Client: My target is a LysR family transcriptional regulator from Chloroflexota, possibly just one domain of it: MNLSQLEVLDAIVRTGSLTEASYDVGLTQSAVSYSLSRLETELGVKLLERGRQGVSLTRIGEEVLQHARIVLKQMEIIRQRTAQERGLAVGKLRFGCVPSPPRTTAGLAARP

My starting binder is this nanobody: EVQLLESGGGLVQPGGSLRLSCAASGRTVSLIIMGWFRQAPGKGREFVATINWGGTRIYYGDSVKGRFTISRDNSKNTAYLQMNSLRAEDTAVYYCAATKIFDGDYTDAEVYKYWGQGTQVTVSS

Computed backbone of the complex, before any changes:
């Protein structure tokens, strides 16, 4: 199991489209499908099911997605915290201006 | 397993605004698409708007495009419909709908498994 597989699973649910998910993660649709198949094999469960109205997550697939989103969030926190430390270590090279018009600037914890 | 509850309907004058809310509860982690439909008296159910979980695929019915805005707050499992420049023909029961289906035609009501009870919007002088 790897982070790329979890990113693929999240992108599919976030976009609602295998095509849009492939663009988001920078893979072909076949590579997206293969990544999910590998994840299913490694976990020993089906994450997707085909019903009369189309394809959706299985019940265990929804549980896996919940945990996958937690993992991906922790990765983002690591990136943010290390970037903050580099900003402090650089000293006077702190970012002094916000690129967008400012009504929403420095008080936000996350990117726009 | 998923319940949808609409709120924010009411009586408004032509040209006025309303904001509808749809709170989702239950097993909501894979509610890929949330949307709004409406049904005027004596008419069939009409597609209004749809939004994916990421907020990157948004579609509007032709009769509301430019006047209505759909959004969602995933931390609250809630979708919103901001309705501006309201007209008499916007009078209807507005239904929140949601689905877990990938790659569907989200303008088609049959793709949506979960439905709210509806909230009445009346535009009258």
């Amino acid at each position: 199991m790897n982070l790329s597989q979890l990113e693929v699973l999240d992108a599919i649910v976030r976009t609602g489209s295998l095509t849009e998910a492939s663009y988001d993660v920078g893979l072909t649709q076949s590579a997206v499908s293969y990544s999910l198949s590998r994840l299913e094999t490694e976990l020993g469960v089906k994450l997707l099911e085909r019903g009369r109205q189309g394809v959706s997550l299985t019940r265990i697939g929804e549980e896996v997605l919940q945990h996958a989103r937690i993992v991906l969030k922790q990765m983002e926190i690591i990136r943010q915290r290390t970037a903050q430390e580099r900003g402090l270590a650089v000293g006077k090279l702190r970012f002094g201006c916000v690129p967008s018009p400012p009504r929403t600037t420095a008080g936000l914890a996350a990117r726009p | 397993e998923v319940q949808l509850l609409e709120s924010g309907g009411g009586l408004v004058q032509p040209g006025g605004s309303l904001r509808l809310s749809c709170a989702a509860s239950g097993r909501t982690v894979s509610l890929i698409i949330m949307g709004w439909f409406r049904q005027a008296p004596g008419k069939g159910r009409e597609f209004v708007a749809t939004i994916n979980w990421g907020g990157t695929r948004i579609y509007y019915g032709d009769s509301v495009k430019g006047r209505f805005t759909i959004s969602r707050d995933n931390s609250k499992n809630t979708a919103y419909l901001q309705m501006n420049s309201l007209r008499a023909e916007d009078t209807a029961v507005y239904y929140c709908a949601a689905t877990k289906i990938f790659d569907g035609d989200y303008t088609d009501a049959e793709v949506y498994k979960y439905w709210g009870q509806g909230t009445q919007v009346t535009v009258s002088s």

Where does it sit?

Consultant: Nothing here is measured; all structures and effects on binding are a model's predictions. Numbering is sequential along each chain, with no antibody scheme.

CDR1 lies against the target helix carrying E62, L65, Q66 and R69. CDR2 meets the end of another helix at target R14 and T15. CDR3 hydrogen-bonds to the target stretch from G16 to L18 and reaches a hydrophobic patch around I12, L48 and V55.

Client: Is Y106->F an upgrade over the starting nanobody?

Consultant: No, it's a predicted downgrade. Y106 in CDR3 hydrogen-bonds to the backbone of target G16, while phenylalanine only grazes that residue. The two differ by a hydroxyl, so losing its bond is the likely cost. We keep tyrosine.

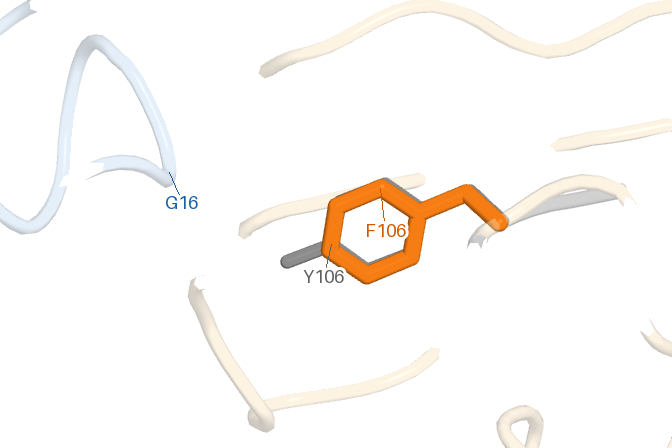
Y106->F beside target G16, with the old side chain gray, the new one orange and the target blue. Only one of the repeated predictions is pictured each time, with dashes for its possible hydrogen bonds; the text counts only contacts that most of the models share.

Client: Is binding enhanced by the I33->H variant?

Consultant: Yes, the model has it enhanced. Neither side chain at this CDR1 position keeps a steady contact with the target. Elsewhere, binder S30 gains packing against target L57, and binder N52 loses its packing against T15. Those small shifts don't clearly explain the gain, which may be an indirect effect on loop shape. This variant becomes the current lead.

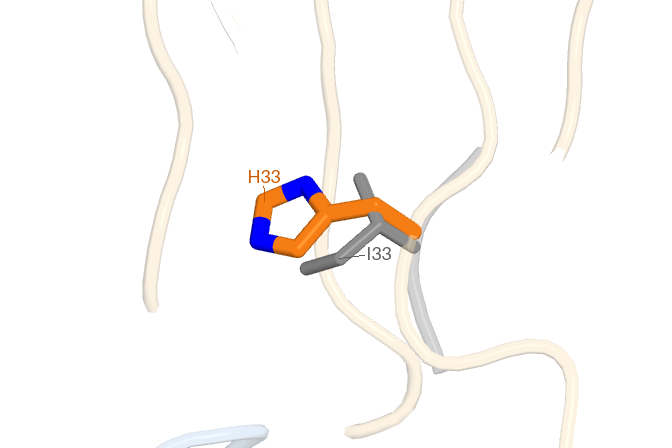
I33->H, with no target residue near enough to show.

Client: Would I101->V count as an affinity-maturing mutation?

Consultant: No, it erodes predicted affinity. I101 in CDR3 rests against target Q53 and G54, but valine, one carbon smaller, reaches only G54. The pose also shifts: binder L31 takes over from V29 against target E62 and L65, S30 gains a backbone hydrogen bond to target R69, and R27 stops packing against target R59. Isoleucine's extra reach may help seat the whole nanobody, and it stays.

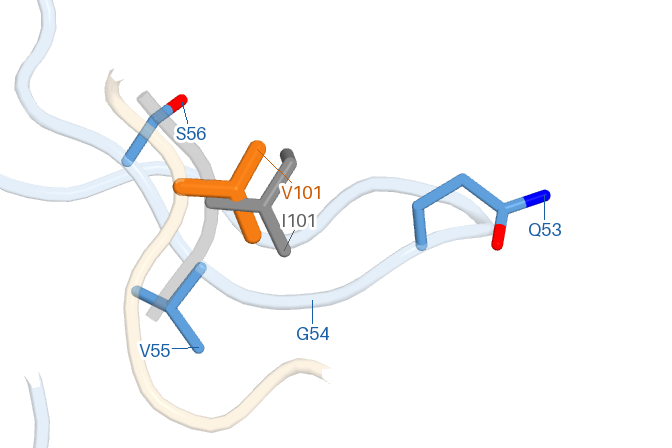
I101->V with target Q53, G54, V55 and S56.

Client: Does D103->Q impair binding?

Consultant: Yes, modelled binding is impaired. D103 in CDR3 hydrogen-bonds to target S17 and the backbone of L18. Glutamine keeps the backbone-to-backbone bond with target G16 and leans on L18, but makes neither of those other bonds. Binder I32 and Y106 also lose contacts with G16. A short carboxylate probably fits this loop's hydrogen-bond donors better than a longer, neutral amide, so we retain aspartate.

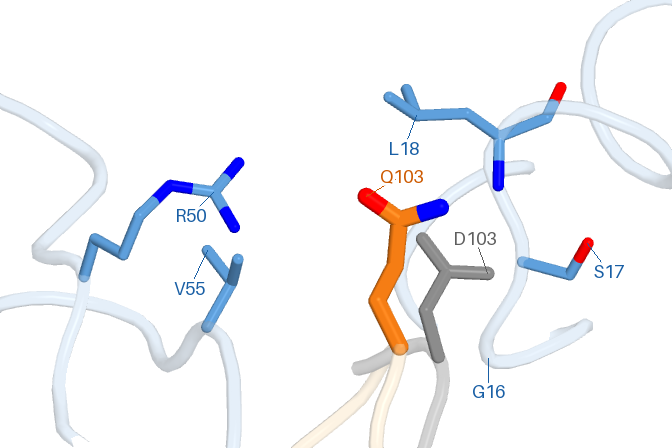
D103->Q with target G16, S17, L18, R50 and V55.

Client: So if I introduce F102->S, does binding go down?

Consultant: Yes, it's predicted to drop sharply. F102 in CDR3 nestles among target I12, V13, G16, L48, V55, S56 and L57, and pairs its backbone with V55. With serine, the model cannot place the nanobody reliably. A small polar side chain presumably leaves this largely hydrophobic patch uncovered. The current lead is unchanged.

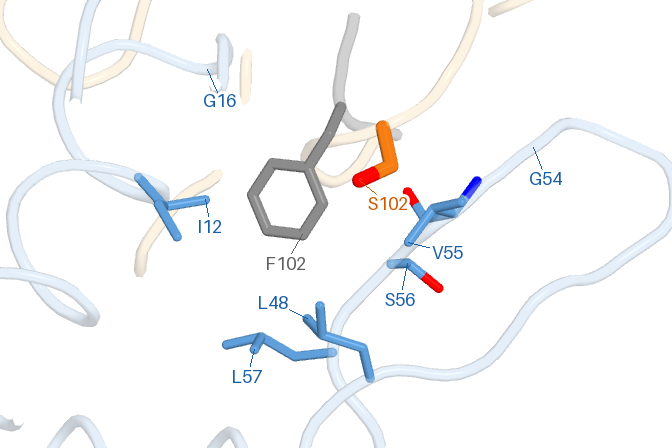
F102->S laid onto the earlier design's pose, with target residues including I12, L48, V55 and L57.

Client: Is N52->Y an upgrade over the current lead?

Consultant: No, it's a large computed downgrade. N52 in CDR2 hydrogen-bonds to the backbone of target T15, whereas tyrosine merely rests against it. Binder R57 picks up a bond to that backbone and D103 gains a salt bridge with target R50, but CDR1 loses packing against target R59, L65 and Q66. I infer that the ring is too bulky for a spot suited to a compact polar group. Asparagine stays.

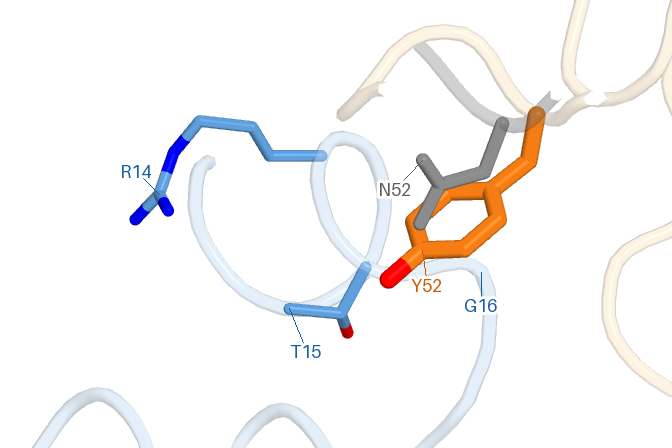
N52->Y with target R14, T15 and G16.

Client: Is binding enhanced by combining S30->R, I101->M and F102->L?

Consultant: No, expected binding is greatly diminished. In the current lead, S30 hydrogen-bonds to target E62, I101 lies against target Q53 and G54, and F102 covers the hydrophobic patch. The variant has no trustworthy pose, so there are no new contacts to compare. Arginine might crowd the space serine occupies, but no single mutation can be blamed. None is carried forward.

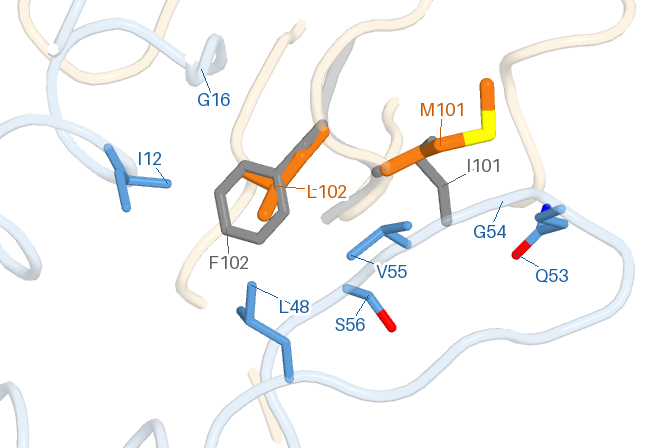
F102->L and I101->M with target residues including I12, L48, Q53 and V55.

Client: Would R57->G mature affinity?

Consultant: No, it severely erodes predicted affinity. R57 in CDR2 lies against target E20 and forms a salt bridge with it. Glycine makes no lasting contact, and the pose shifts, taking binder R27 away from target R59. Losing the charge pair is a plausible cause, and glycine may also loosen the backbone. We keep arginine.

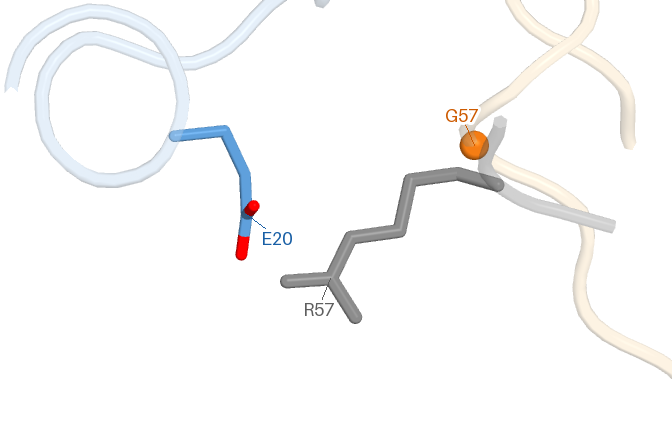
R57->G with target E20.

Client: Do R27->Y, V29->R and I32->Y together impair binding?

Consultant: Yes, the model has it badly impaired. All are in CDR1, where R27 touches target R59, V29 sits against E62, L65 and Q66, and I32 meets V13 and G16. Afterwards, no dependable binding arrangement emerges. Larger side chains at 29 and 32 may not fit so close to the helices, though this variant cannot separate the effects. The current lead stands.

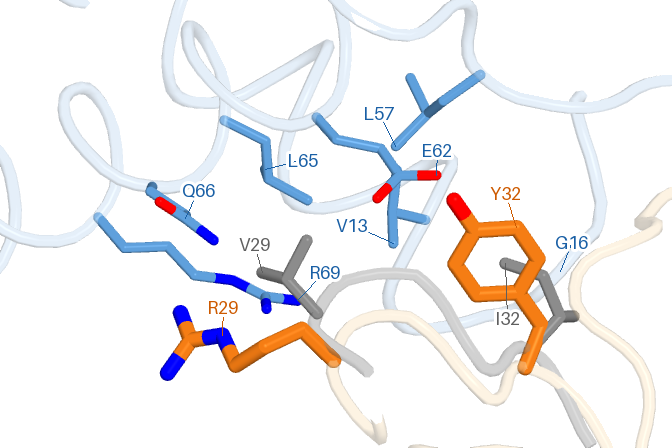
V29->R and I32->Y with target residues including V13, G16, E62, L65 and Q66.

Client: If I introduce I101->L, F102->V and D103->N, does binding go down?

Consultant: Yes, predicted binding drops. Leucine preserves the contacts with target Q53 and G54. Valine keeps the backbone bond to target V55, but its packing narrows to I12 and V55. Asparagine holds the bonds to target G16 and L18 while losing S17, and binder S30 slips off target L57. Either the reduced packing or the loss of aspartate could matter, and we adopt none of these.

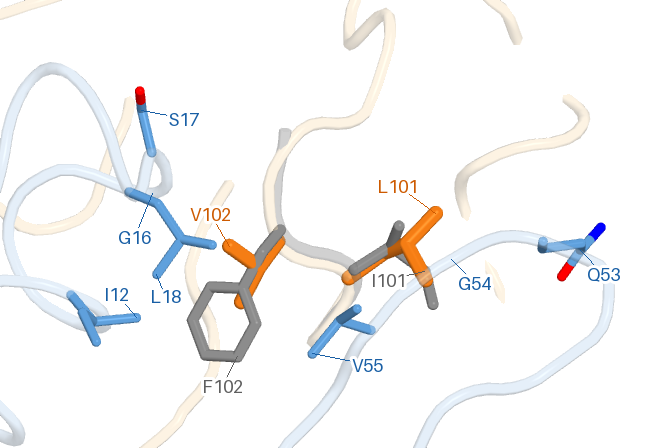
F102->V and I101->L with target residues including I12, Q53, G54 and V55.

Client: Is W53->Q an upgrade for binding?

Consultant: Yes, it's a predicted upgrade. W53 in CDR2 lies against target R14 and R69. Glutamine still touches R14 and now hydrogen-bonds to R69, although binder V29 loses its backbone bond to that arginine. An amide oxygen can accept a hydrogen bond from arginine, which may suit this polar spot better than a large ring does. The current lead now carries H33 and Q53.

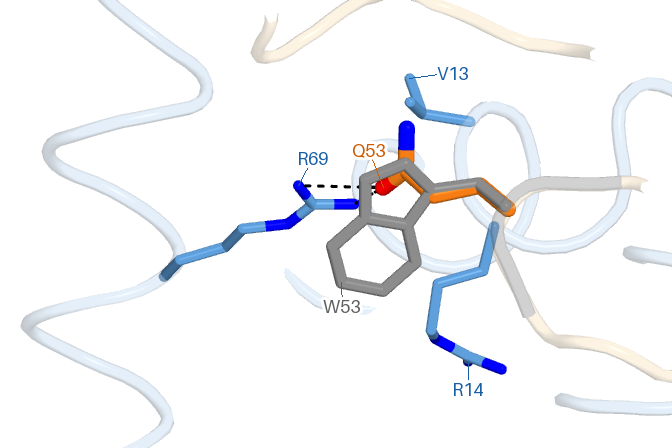
W53->Q with target V13, R14 and R69.

Client: Is binding enhanced by the S30->E variant?

Consultant: No, modelled binding is diminished. S30 in CDR1 touches target L57 and hydrogen-bonds to E62. Glutamate gives up both interactions and puts a negative charge next to E62, which also loses its salt bridge with binder K100. Repulsion between the two acids is the likely explanation, so serine remains.

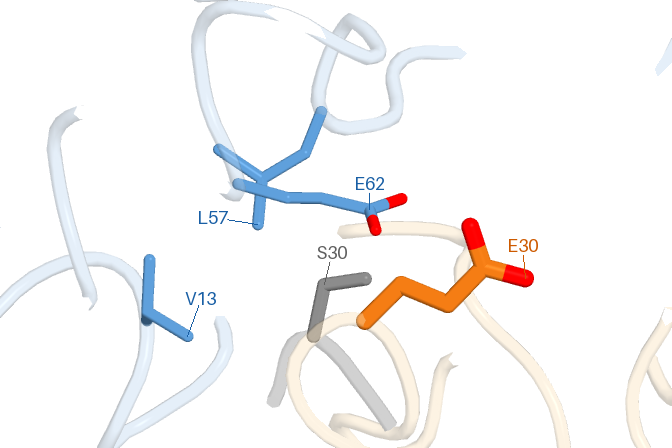
S30->E with target V13, L57 and E62.

Client: Would E110->Y be considered affinity-maturing?

Consultant: No, predicted affinity stays about flat. E110 in CDR3 bonds to target Q53 through its backbone, which tyrosine does too. The ring adds packing against that glutamine without evident benefit, suggesting that the side chain matters little in this setting. The current lead keeps glutamate.

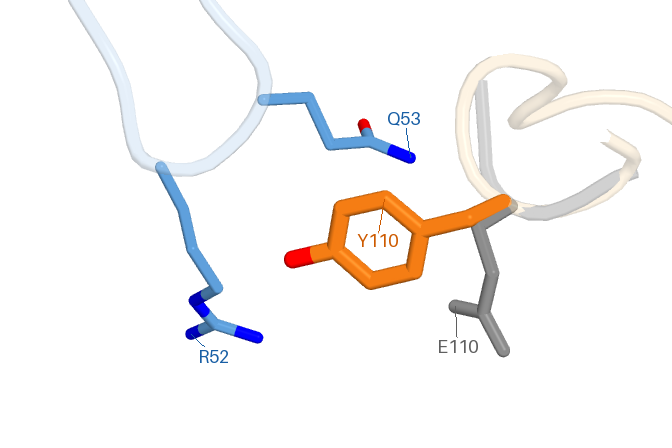
E110->Y with target R52 and Q53.

Client: Does the combination of R27->Y, V29->Y and R57->K impair binding?

Consultant: Yes, computed binding is heavily impaired. Y27 still touches target R59 but cannot make arginine's salt bridge with E62. Y29 keeps target Q66 and gains a backbone bond to R69, yet loses valine's packing against E62 and L65. K57 preserves the salt bridge with target E20. That points toward the CDR1 mutations without isolating either, and the variant is set aside.

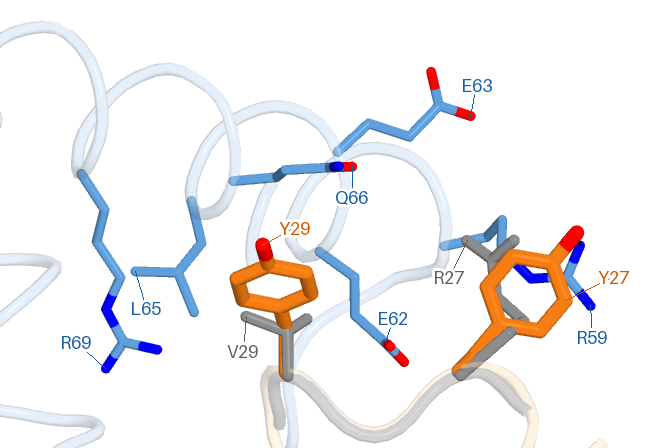
V29->Y and R27->Y with target residues including R59, E62, L65, Q66 and R69.

Client: So if I introduce F102->V alone, does binding go down?

Consultant: No, it's expected to hold about steady. Valine gives up much of phenylalanine's reach, but retains packing against target I12 and V55 and the backbone bond to V55. Given the serine result, hydrophobic character seems to matter more here than size. It also suggests that the earlier loss with I101->L and D103->N was not valine's doing alone, although that variant still had W53. With no gain, the current lead keeps F102.

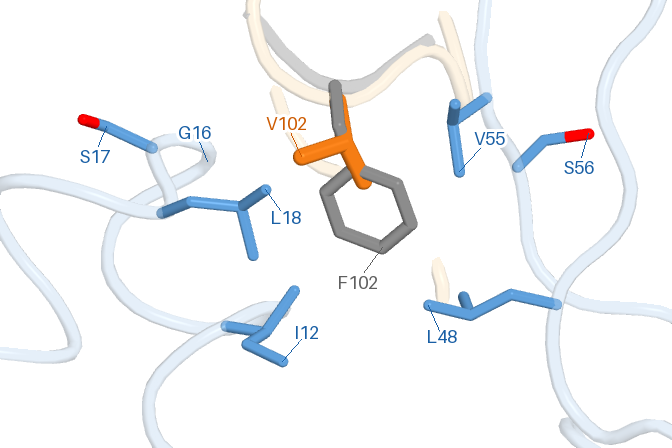
F102->V with target residues including I12, L48, V55 and S56.

Client: Is a variant with N52->R, F102->R and Y106->R an upgrade?

Consultant: No, it's a steep predicted downgrade. In the current lead, N52 bonds to the backbone of target T15, F102 covers the hydrophobic patch, and Y106 only brushes target G16. With the arginines, the model finds no convincing placement. Burying a charge at 102 and adding bulk at 52 are both plausible problems, but their shares are unknown. We take none forward.

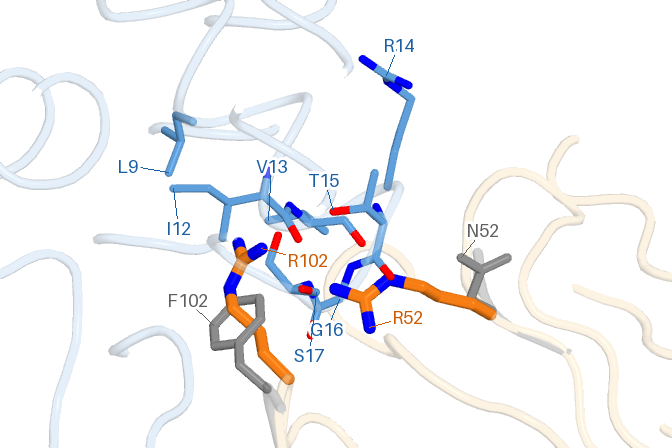
F102->R and N52->R laid onto the earlier design's pose, with target residues including I12, V13, T15 and G16.

Client: Is binding enhanced by I32->T, F102->I and E110->Y together?

Consultant: Yes, predicted binding is enhanced. T32 keeps isoleucine's contacts with target V13 and G16. I102 packs only against target I12 but preserves the backbone bond to V55. Y110 retains its backbone bond to target Q53, rests against that residue, and adds a hydrogen bond to the backbone of target R52. Elsewhere, binder V29 regains its backbone bond to target R69, while D103 trades its bond to target S17 for packing against L18.

The new bonds may help, but E110->Y alone is neutral, so the credit belongs to the combination. It becomes the current lead.

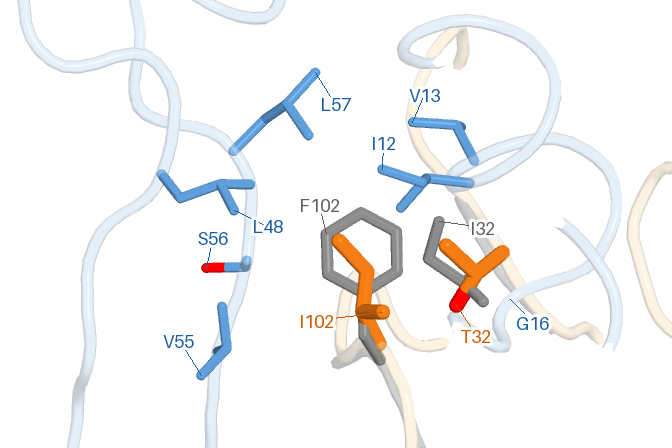
F102->I and I32->T with target residues including I12, V13, G16 and V55.

Client: Which design comes out best overall?

Consultant: That one, carrying I32->T, I33->H, W53->Q, F102->I and E110->Y. It is predicted to bind far better than the starting nanobody, and its interface is modelled with confidence. Its sequence is: EVQLLESGGGLVQPGGSLRLSCAASGRTVSLTHMGWFRQAPGKGREFVATINQGGTRIYYGDSVKGRFTISRDNSKNTAYLQMNSLRAEDTAVYYCAATKIIDGDYTDAYVYKYWGQGTQVTVSS

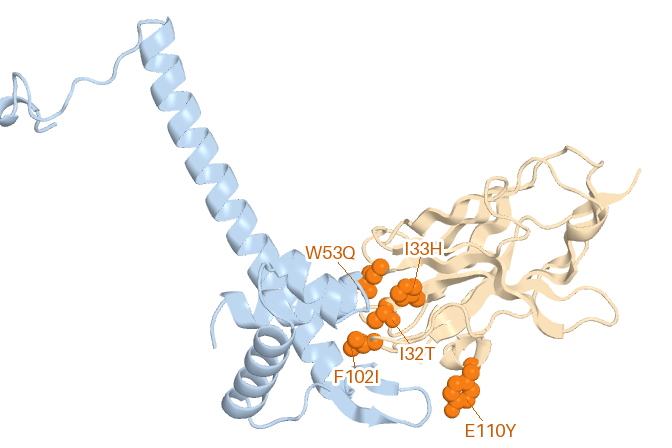
The whole final complex, with the target pale blue, the binder pale orange and side chains that differ from the start as orange spheres.

Client: What does this target want from a binder?

Consultant: The predictions favor a hydrophobic contact surrounded by well-placed hydrogen bonds, many of them to the target's backbone. In CDR3, that means a nonpolar side chain at 102 against target I12, with its backbone paired to V55. Phenylalanine and valine both serve, as does isoleucine in the best combination. Around it, they favor isoleucine at 101, aspartate at 103 and tyrosine at 106, while 110 accepts tyrosine.

In CDR2, they favor compact asparagine at 52 for target T15, glutamine at 53 for target R14 and R69, and a long, positive side chain at 57 near target E20. In CDR1, they favor valine at 29 against the helix and serine at 30, which joins binder R27 and CDR3's K100 in engaging target E62. Position 32 accommodates isoleucine or threonine, and histidine at 33 helps without a steady contact.

They argue against serine at 102, an acid at 30, a bulky ring at 52, glycine at 57 and shortening 101. Variants that bring several large side chains into CDR1, or several arginines into the interface, also fare poorly, though that evidence comes only from combinations.